# Antibody substitutions against a TlpA family disulfide reductase

The target is a TlpA family protein disulfide reductase from Sedimenticola: MQILKLLLLGLLLSLFSPAQGADLILPDLTGKDRALSEFRGKWVLINFWATWCPPCIEEMPELERFHAAHKDKDAMVVGVNMEDIELAELKEFVESMFISYPVLLAPSDGTTVLGRISALPTSLLISPQGELIERRIGSVTEEMIEQMIERHSNDLKQVKNSNN

The starting antibody Fv, numbered sequentially along each chain: VH: EVQLQESGPGLVKPSETLSLTCTVSGFSVKSSIISWVRQPPGKGLEWLGVMLAKGLKAYNSVFKSRLTISKDNSKNQVSLKLSSVTAADTAVYYCARLDRKLFSLAYWGQGTLVTVSS VL: DIVLTQSPDSLAVSLGERATINCRASESLSAYGNNYLHWFQQKPGQPPKLLIYRASNRASGIPDRFSGSGSRTDFTLTISSLQAEDVAVYYCHQNYSQRWTFGGGTKVEIK

In silico complex, binder last:
Amino acid sequence: MQILKLLLLGLLLSLFSPAQGADLILPDLTGKDRALSEFRGKWVLINFWATWCPPCIEEMPELERFHAAHKDKDAMVVGVNMEDIELAELKEFVESMFISYPVLLAPSDGTTVLGRISALPTSLLISPQGELIERRIGSVTEEMIEQMIERHSNDLKQVKNSNN
Amino acid sequence: EVQLQESGPGLVKPSETLSLTCTVSGFSVKSSIISWVRQPPGKGLEWLGVMLAKGLKAYNSVFKSRLTISKDNSKNQVSLKLSSVTAADTAVYYCARLDRKLFSLAYWGQGTLVTVSS
Amino acid sequence: DIVLTQSPDSLAVSLGERATINCRASESLSAYGNNYLHWFQQKPGQPPKLLIYRASNRASGIPDRFSGSGSRTDFTLTISSLQAEDVAVYYCHQNYSQRWTFGGGTKVEIK
Repeated sequence: MQILKLLLLGLLLSLFSPAQGADLILPDLTGKDRALSEFRGKWVLINFWATWCPPCIEEMPELERFHAAHKDKDAMVVGVNMEDIELAELKEFVESMFISYPVLLAPSDGTTVLGRISALPTSLLISPQGELIERRIGSVTEEMIEQMIERHSNDLKQVKNSNN
Repeated sequence: EVQLQESGPGLVKPSETLSLTCTVSGFSVKSSIISWVRQPPGKGLEWLGVMLAKGLKAYNSVFKSRLTISKDNSKNQVSLKLSSVTAADTAVYYCARLDRKLFSLAYWGQGTLVTVSS
Repeated sequence: DIVLTQSPDSLAVSLGERATINCRASESLSAYGNNYLHWFQQKPGQPPKLLIYRASNRASGIPDRFSGSGSRTDFTLTISSLQAEDVAVYYCHQNYSQRWTFGGGTKVEIK
């Protein structure tokens, strides 16, 4: 039983690769490593963006509104910047946009344990259990994020009811 | 001073791979957004693709299956490869750099003519 | 992909007269108060030259007879008093999306 649980967890973290499995670990704007597992218990919208990406910038107020409304309850936003920008410039940009959600720095090759990001903006919806639930290419609004969470919460309720 | 210079063979045989290099001076290619644009004789500008950032590229959908753009930070170069060329790929090829303050292609190379012929 | 449709394909204008070139985008190019539509001039044997960035801003060294206007999907390049050296092909370009596009070009000639 323990070996099977380790094998199932090992399938997510396969081959003892630190970059494998469901956990995303990236440095924040202070250089401190942050892990997706810090946010277990909440829905997490991971937003991949860049300062040169017009649709990314257009959606940032929507992301901030969502984050502010949910961060003390059931959900939050995490931004992942995809560019080679001087850290001081990125900090200044984030401050000028009044962003309060965490902003992390993508790996040098743009590949994460959650896959390769091929377009911006891209948002990944992560469940409170740490599972990738939905991938959205293109801009999102506060309402769209709330609808995504509600839809998948209802689907989980339907699955639980059918298993009873 | 910002300069871009395209280089490569002027003549390529049909079915082969066209390979071009854009050598950049006056700034780092690592932090730069460099695009390739071509112009067939007597025709308009055709955007081919762009190196955006950390593993992120975008290609013209018409050319995507044949096109590779890559970056060499140590040589301060961006490269273009276009496979399986035909006479329709005969064009002047330009590289251009985005000015982040203008959000536009403010810097262009002089272009290099590539002829696809037997 | 965002399609840019330029009109006319060519136009002939007398010296000193006004030339007007239009560019229509299939999708809005607006974000956060900016329009990501740019105008380029290309003379024979030369690379394209940036004239107007983000719809309405003249690039450094561009004469004030060149102006750009418009927003979202409809954009205009105006040459208020055509000079002999303005004979060229003019292109609109968008980089709002990751897949950039050019308009088909407008050839401007002396009438």

All structures and effects here come from computational prediction, not measurement.

## Light Y to Q at position 36

Q: What does glutamine do at this CDR-L1 site?

A: Predicted affinity falls. Light Y36 rests against target P54, whereas the mutant cannot be placed reliably on the target. Aromatic rings stack well on proline, and a flexible amide is probably a poor stand-in.

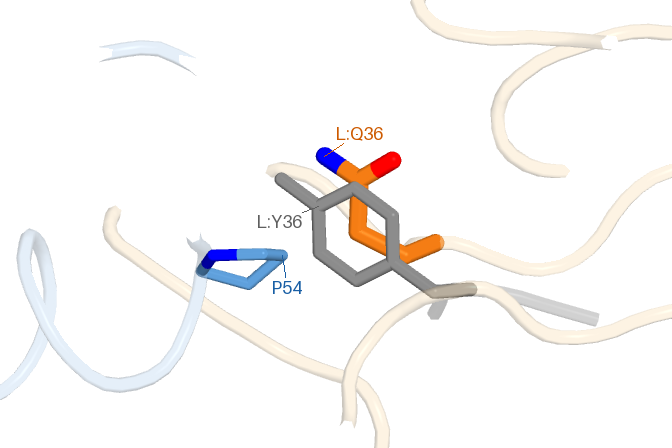
Light Y to Q at position 36 beside target P54, with the old side chain gray, the new one orange and target residues blue. These views use one predicted model apiece and draw its polar contacts as dashes; the text counts only contacts that most of the models share.

## Light Y to H at position 96

Q: How does a smaller ring fare in CDR-L3?

A: Computed binding holds steady. Light Y96 lies against target P54 and P55 and hydrogen bonds to E58. Histidine keeps only P54, while heavy K54 gains a backbone hydrogen bond with target M82, which may offset the losses. The baseline keeps tyrosine.

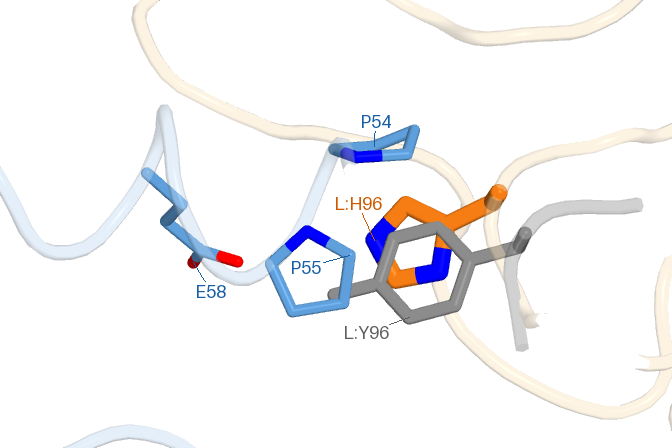
Light Y to H at position 96, with target P54, P55 and E58.

## Heavy G to A at position 55

Q: What comes of adding a methyl group in CDR-H2?

A: The predicted effect is neutral, so glycine stays. Heavy G55 grazes target S108, D109 and R116, and alanine brushes only D109, suggesting a peripheral site. A new contact between light A31 and target E58 brings no net benefit.

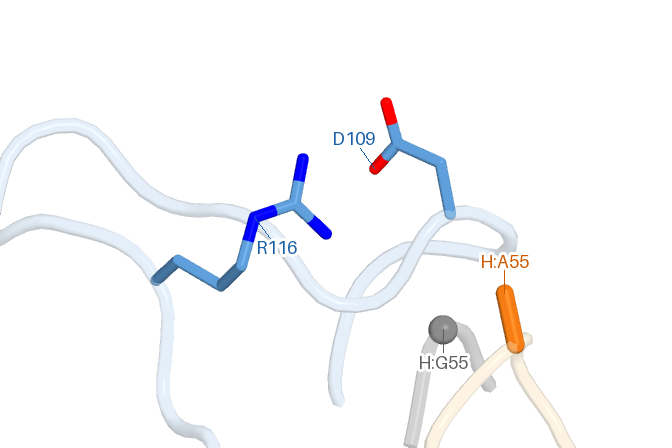
Heavy G to A at position 55, with target D109 and R116.

## Light Y to R at position 96

Q: What happens with a positive charge near target E58?

A: Predicted affinity decreases sharply, and no trustworthy binding arrangement emerges. Arginine could in principle pair with E58, but it lacks the aromatic ring that tyrosine and histidine both set against target P54. That ring may matter more than charge.

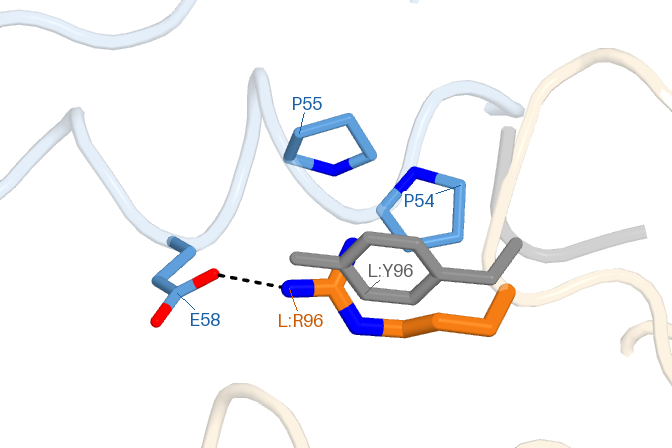
Light Y to R at position 96, with target P54, P55 and E58.

## Light Y to G at position 36

Q: What if this side chain is removed altogether?

A: Computed binding goes down. Glycine makes no lasting contact, and neighboring light A31 and Y32 lose target P54 and I57, respectively. Heavy CDR-H2 contacts shift, with both gains and losses. Together with the glutamine result, this suggests that light Y36 holds its loop against the target.

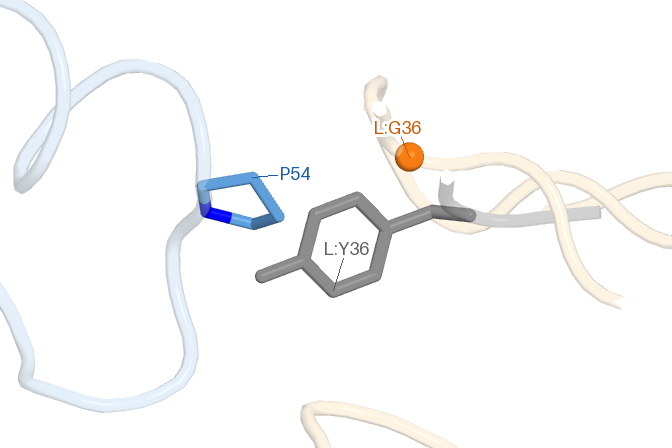
Light Y to G at position 36, beside target P54.

## Heavy K to G at position 54, heavy F to W at 103, light Y to N at 32

Q: How do these substitutions across three loops play out?

A: The predicted effect is strongly negative, leaving the complex's geometry uncertain. In the baseline, heavy K54 touches target M82, E83, D84, A106 and S108 and hydrogen bonds to the A106 backbone. Heavy F103 meets target W52, and light Y32 covers target I57, P61 and M97. Removing the well-connected lysine looks costly, but no single substitution can be blamed.

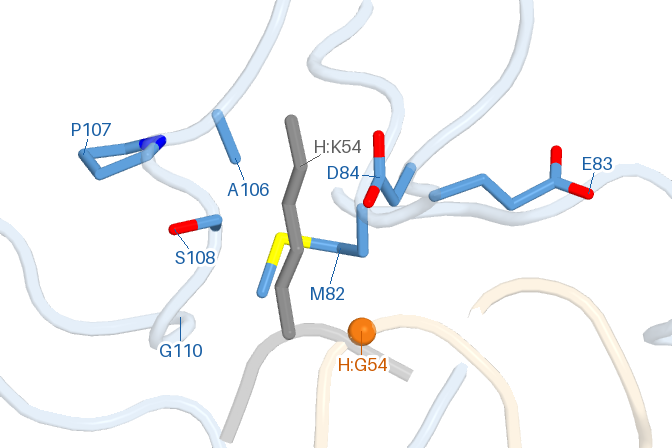
Heavy K to G at position 54, with target M82, E83, D84, A106, P107, S108 and G110.

## Heavy L to F at position 52

Q: What does an aromatic ring do at this CDR-H2 site?

A: It is predicted to boost binding, and the mutant becomes the baseline. Leucine and phenylalanine both press against target W52, so the partner is unchanged. The flat ring plausibly fits the tryptophan's broad indole better than a branched chain does.

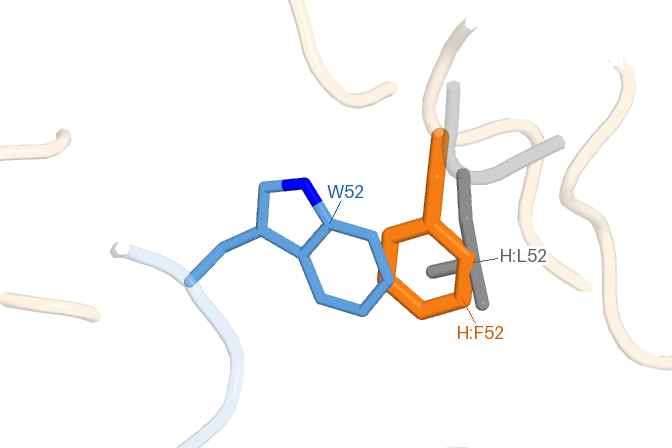
Heavy L to F at position 52, beside target W52.

## Heavy R to N at position 100, light Y to D at 32, light Y to F at 96

Q: What follows from changing CDR-H3 and two light-chain tyrosines together?

A: Predicted affinity falls steeply, with no dependable model of the complex. In the baseline, heavy R100 skims target T51, I85 and E89, light Y32 covers target I57, P61 and M97, and light Y96 meets the target's P54 and P55. The mutant removes a positive charge near one glutamate and adds a negative one near a nonpolar patch and target E58. Either could hurt, and the effect of phenylalanine cannot be separated out.

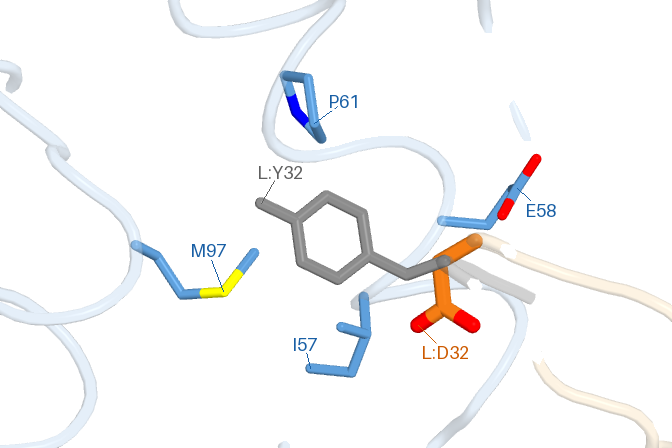
Light Y to D at position 32, laid onto the earlier design's pose, with target I57, E58, P61 and M97.

## Heavy L to W at position 98

Q: How does a bulkier residue fare in CDR-H3?

A: Predicted affinity rises, and tryptophan is carried forward. Heavy L98 has no consistent partner on the target, but tryptophan reaches target W52, apparently filling unused space. Light Q98 also gains a hydrogen bond to the backbone of target S118.

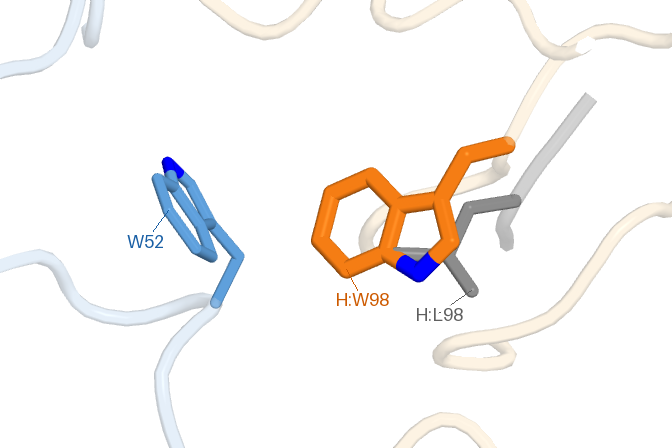
Heavy L to W at position 98, beside target W52.

## Heavy W to F at position 98

Q: What about a single ring here?

A: Computed binding is essentially unchanged. Phenylalanine still contacts target W52, so either aromatic seems to serve. Heavy R100 loses its hydrogen bond to target T51 and salt bridge with E89 at no evident cost. The baseline retains tryptophan.

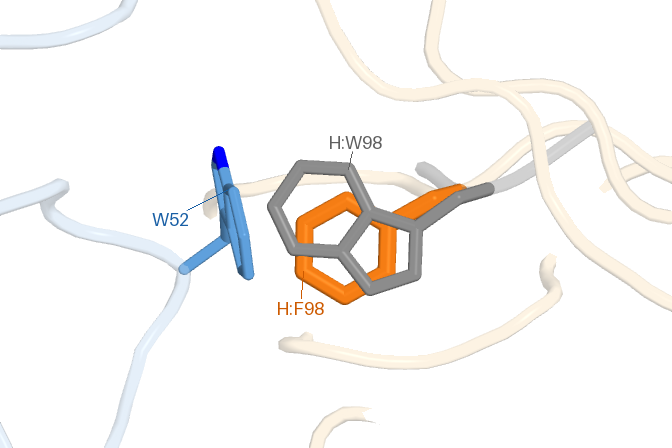
Heavy W to F at position 98, beside target W52.

## Light S to L at position 30, Y to M at 32, Q to M at 98

Q: What do three nonpolar side chains do in the light chain?

A: Predicted affinity increases, and all three enter the baseline. Light L30 only brushes target E58, as serine did. Light M32 lies along target I57, E58 and P61, where tyrosine was touching P61 and M97. Light M98 trades glutamine's hydrogen bonds to the target S118 and L120 backbone for packing against W52, A119 and L120. Flexible methionines may mold to these largely nonpolar surfaces, though the credit belongs to the set.

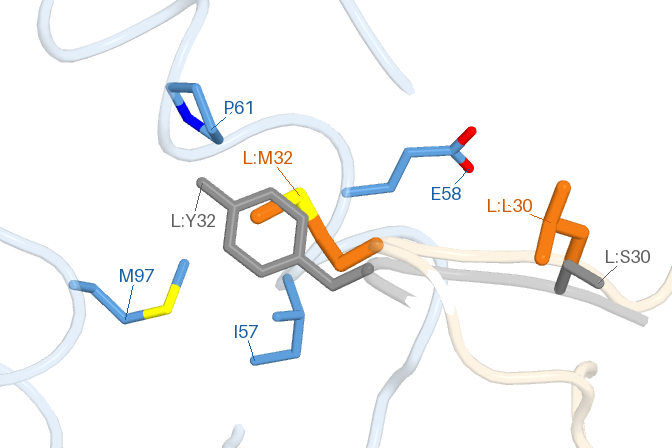
Light Y to M at position 32 and S to L at position 30, with target I57, E58, P61 and M97.

## Light Y to V at position 96

Q: How does a short, branched side chain behave here?

A: Valine is predicted to diminish binding. It scarcely reaches target P54 and P55, which tyrosine covers, and light M32 loses target P61. Hydrophobicity alone seems insufficient without a ring's reach and flat face.

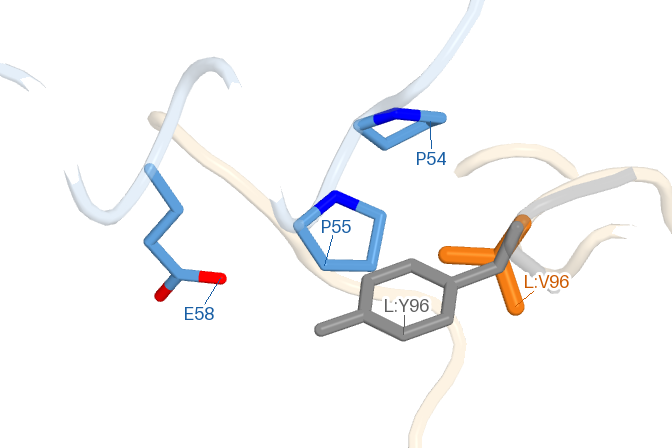
Light Y to V at position 96, with target P54, P55 and E58.

## Heavy G to R at position 55

Q: What does arginine do beside target D109?

A: Predicted affinity stays level, and glycine remains. Arginine leans against D109 more firmly than glycine but forms no salt bridge. Heavy K54 swaps target A106 for P107, and heavy L56 loses target M82. As with alanine, the site appears tolerant but unrewarding.

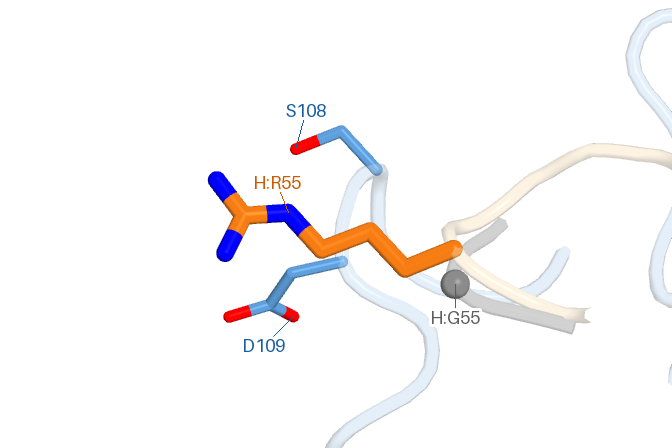
Heavy G to R at position 55, with target S108 and D109.

## Heavy F to L at position 52, light Y to L at 36, light Y to I at 96

Q: What happens when three aromatics become aliphatic?

A: Computed binding goes down dramatically, and the antibody has no well-defined placement. The rings removed are heavy F52 on target W52, light Y36 on target P54, and light Y96 on P54 and P55. Earlier single mutants favor a ring at each site, so the losses may add up.

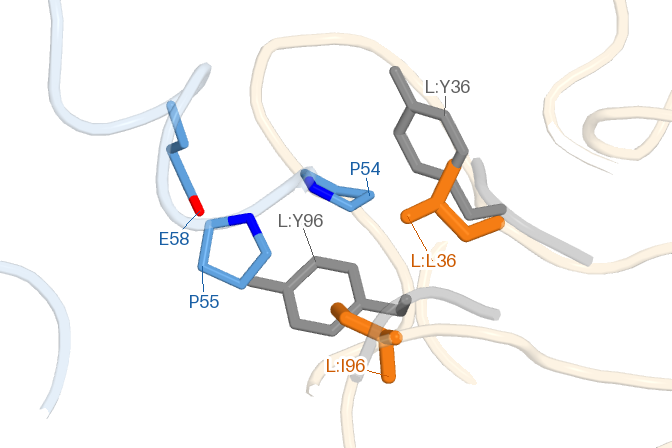
Light Y to I at position 96 and Y to L at position 36, laid onto the earlier design's pose, with target P54, P55 and E58.

## Heavy F to D at position 52, heavy G to A at 55, light L to A at 30

Q: How does an aspartate combine with two alanines?

A: The predicted effect is large and negative. Heavy D52 replaces ring packing on target W52 with a hydrogen bond and sits against the like-charged target E83. Heavy A53 loses target E83, heavy K54 its salt bridge with target D84, and heavy L56 its contact with target S118. Both alanines, like their predecessors, only graze the target, making aspartate the likeliest cause, though it is not tested alone.

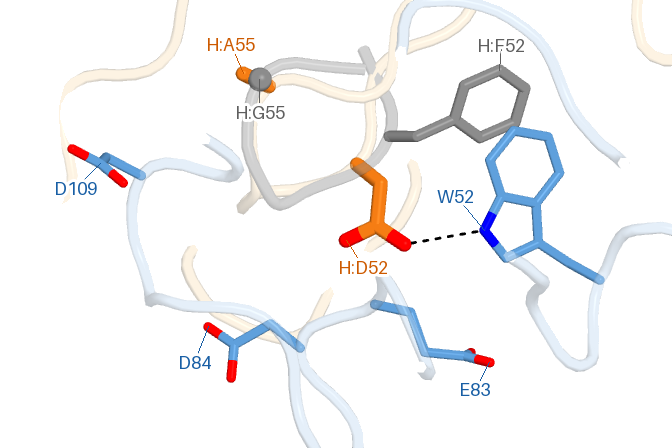
Heavy F to D at position 52 and G to A at position 55, with target W52, E83, D84 and D109.

## Light M to R at position 32

Q: What does a charged chain of similar length do here?

A: Computed binding barely moves, so methionine stays. Arginine touches the same target residues, I57, E58 and P61, without a salt bridge. Its hydrocarbon stem probably packs much as methionine does.

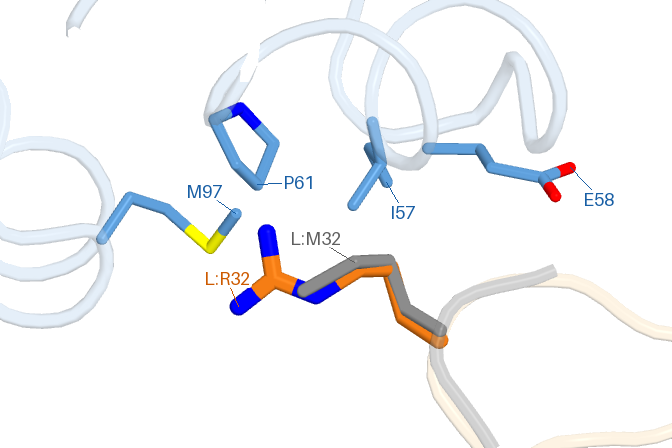
Light M to R at position 32, with target I57, E58, P61 and M97.

## The final design

The best design carries heavy F52 and W98 with light L30, M32 and M98. Its modelled interface is confident, and its predicted binding is far better than at the start.

Final sequence: VH: EVQLQESGPGLVKPSETLSLTCTVSGFSVKSSIISWVRQPPGKGLEWLGVMFAKGLKAYNSVFKSRLTISKDNSKNQVSLKLSSVTAADTAVYYCARWDRKLFSLAYWGQGTLVTVSS VL: DIVLTQSPDSLAVSLGERATINCRASESLLAMGNNYLHWFQQKPGQPPKLLIYRASNRASGIPDRFSGSGSRTDFTLTISSLQAEDVAVYYCHQNYSMRWTFGGGTKVEIK

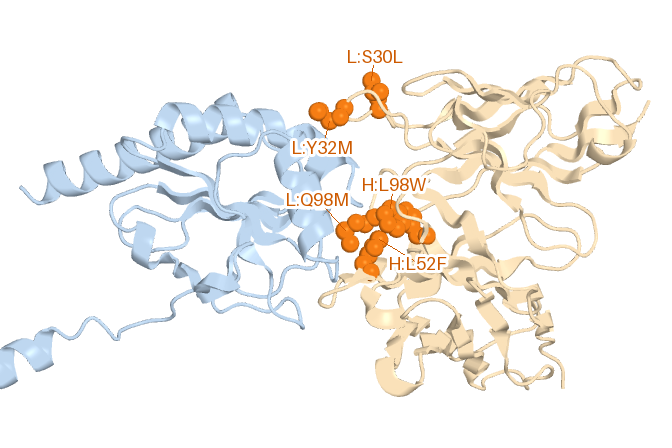
The final complex, with the target pale blue, the antibody pale orange and side chains that differ from the start as orange spheres.

## What this target wants

The predictions favor surrounding target W52 with nonpolar side chains, especially phenylalanine at heavy 52 and tryptophan or phenylalanine at heavy 98. Heavy I33, L56 and F103 and light M98 complete that cluster. Target P54 and P55 favor rings: tyrosine at light 36, and tyrosine or histidine at light 96. At light 32, a long methionine or arginine suits the helix bearing target I57, E58 and P61.

In the final model, heavy K30 and K54 pair with target D84, and heavy R100 with target E83 and E89. Keeping those positive charges looks prudent, although none is tested alone. Heavy 55 tolerates glycine, alanine or arginine.

The predictions argue against stripping the rings from light 36 and 96 and, less conclusively, against aspartate at heavy 52 or light 32, both near target glutamates.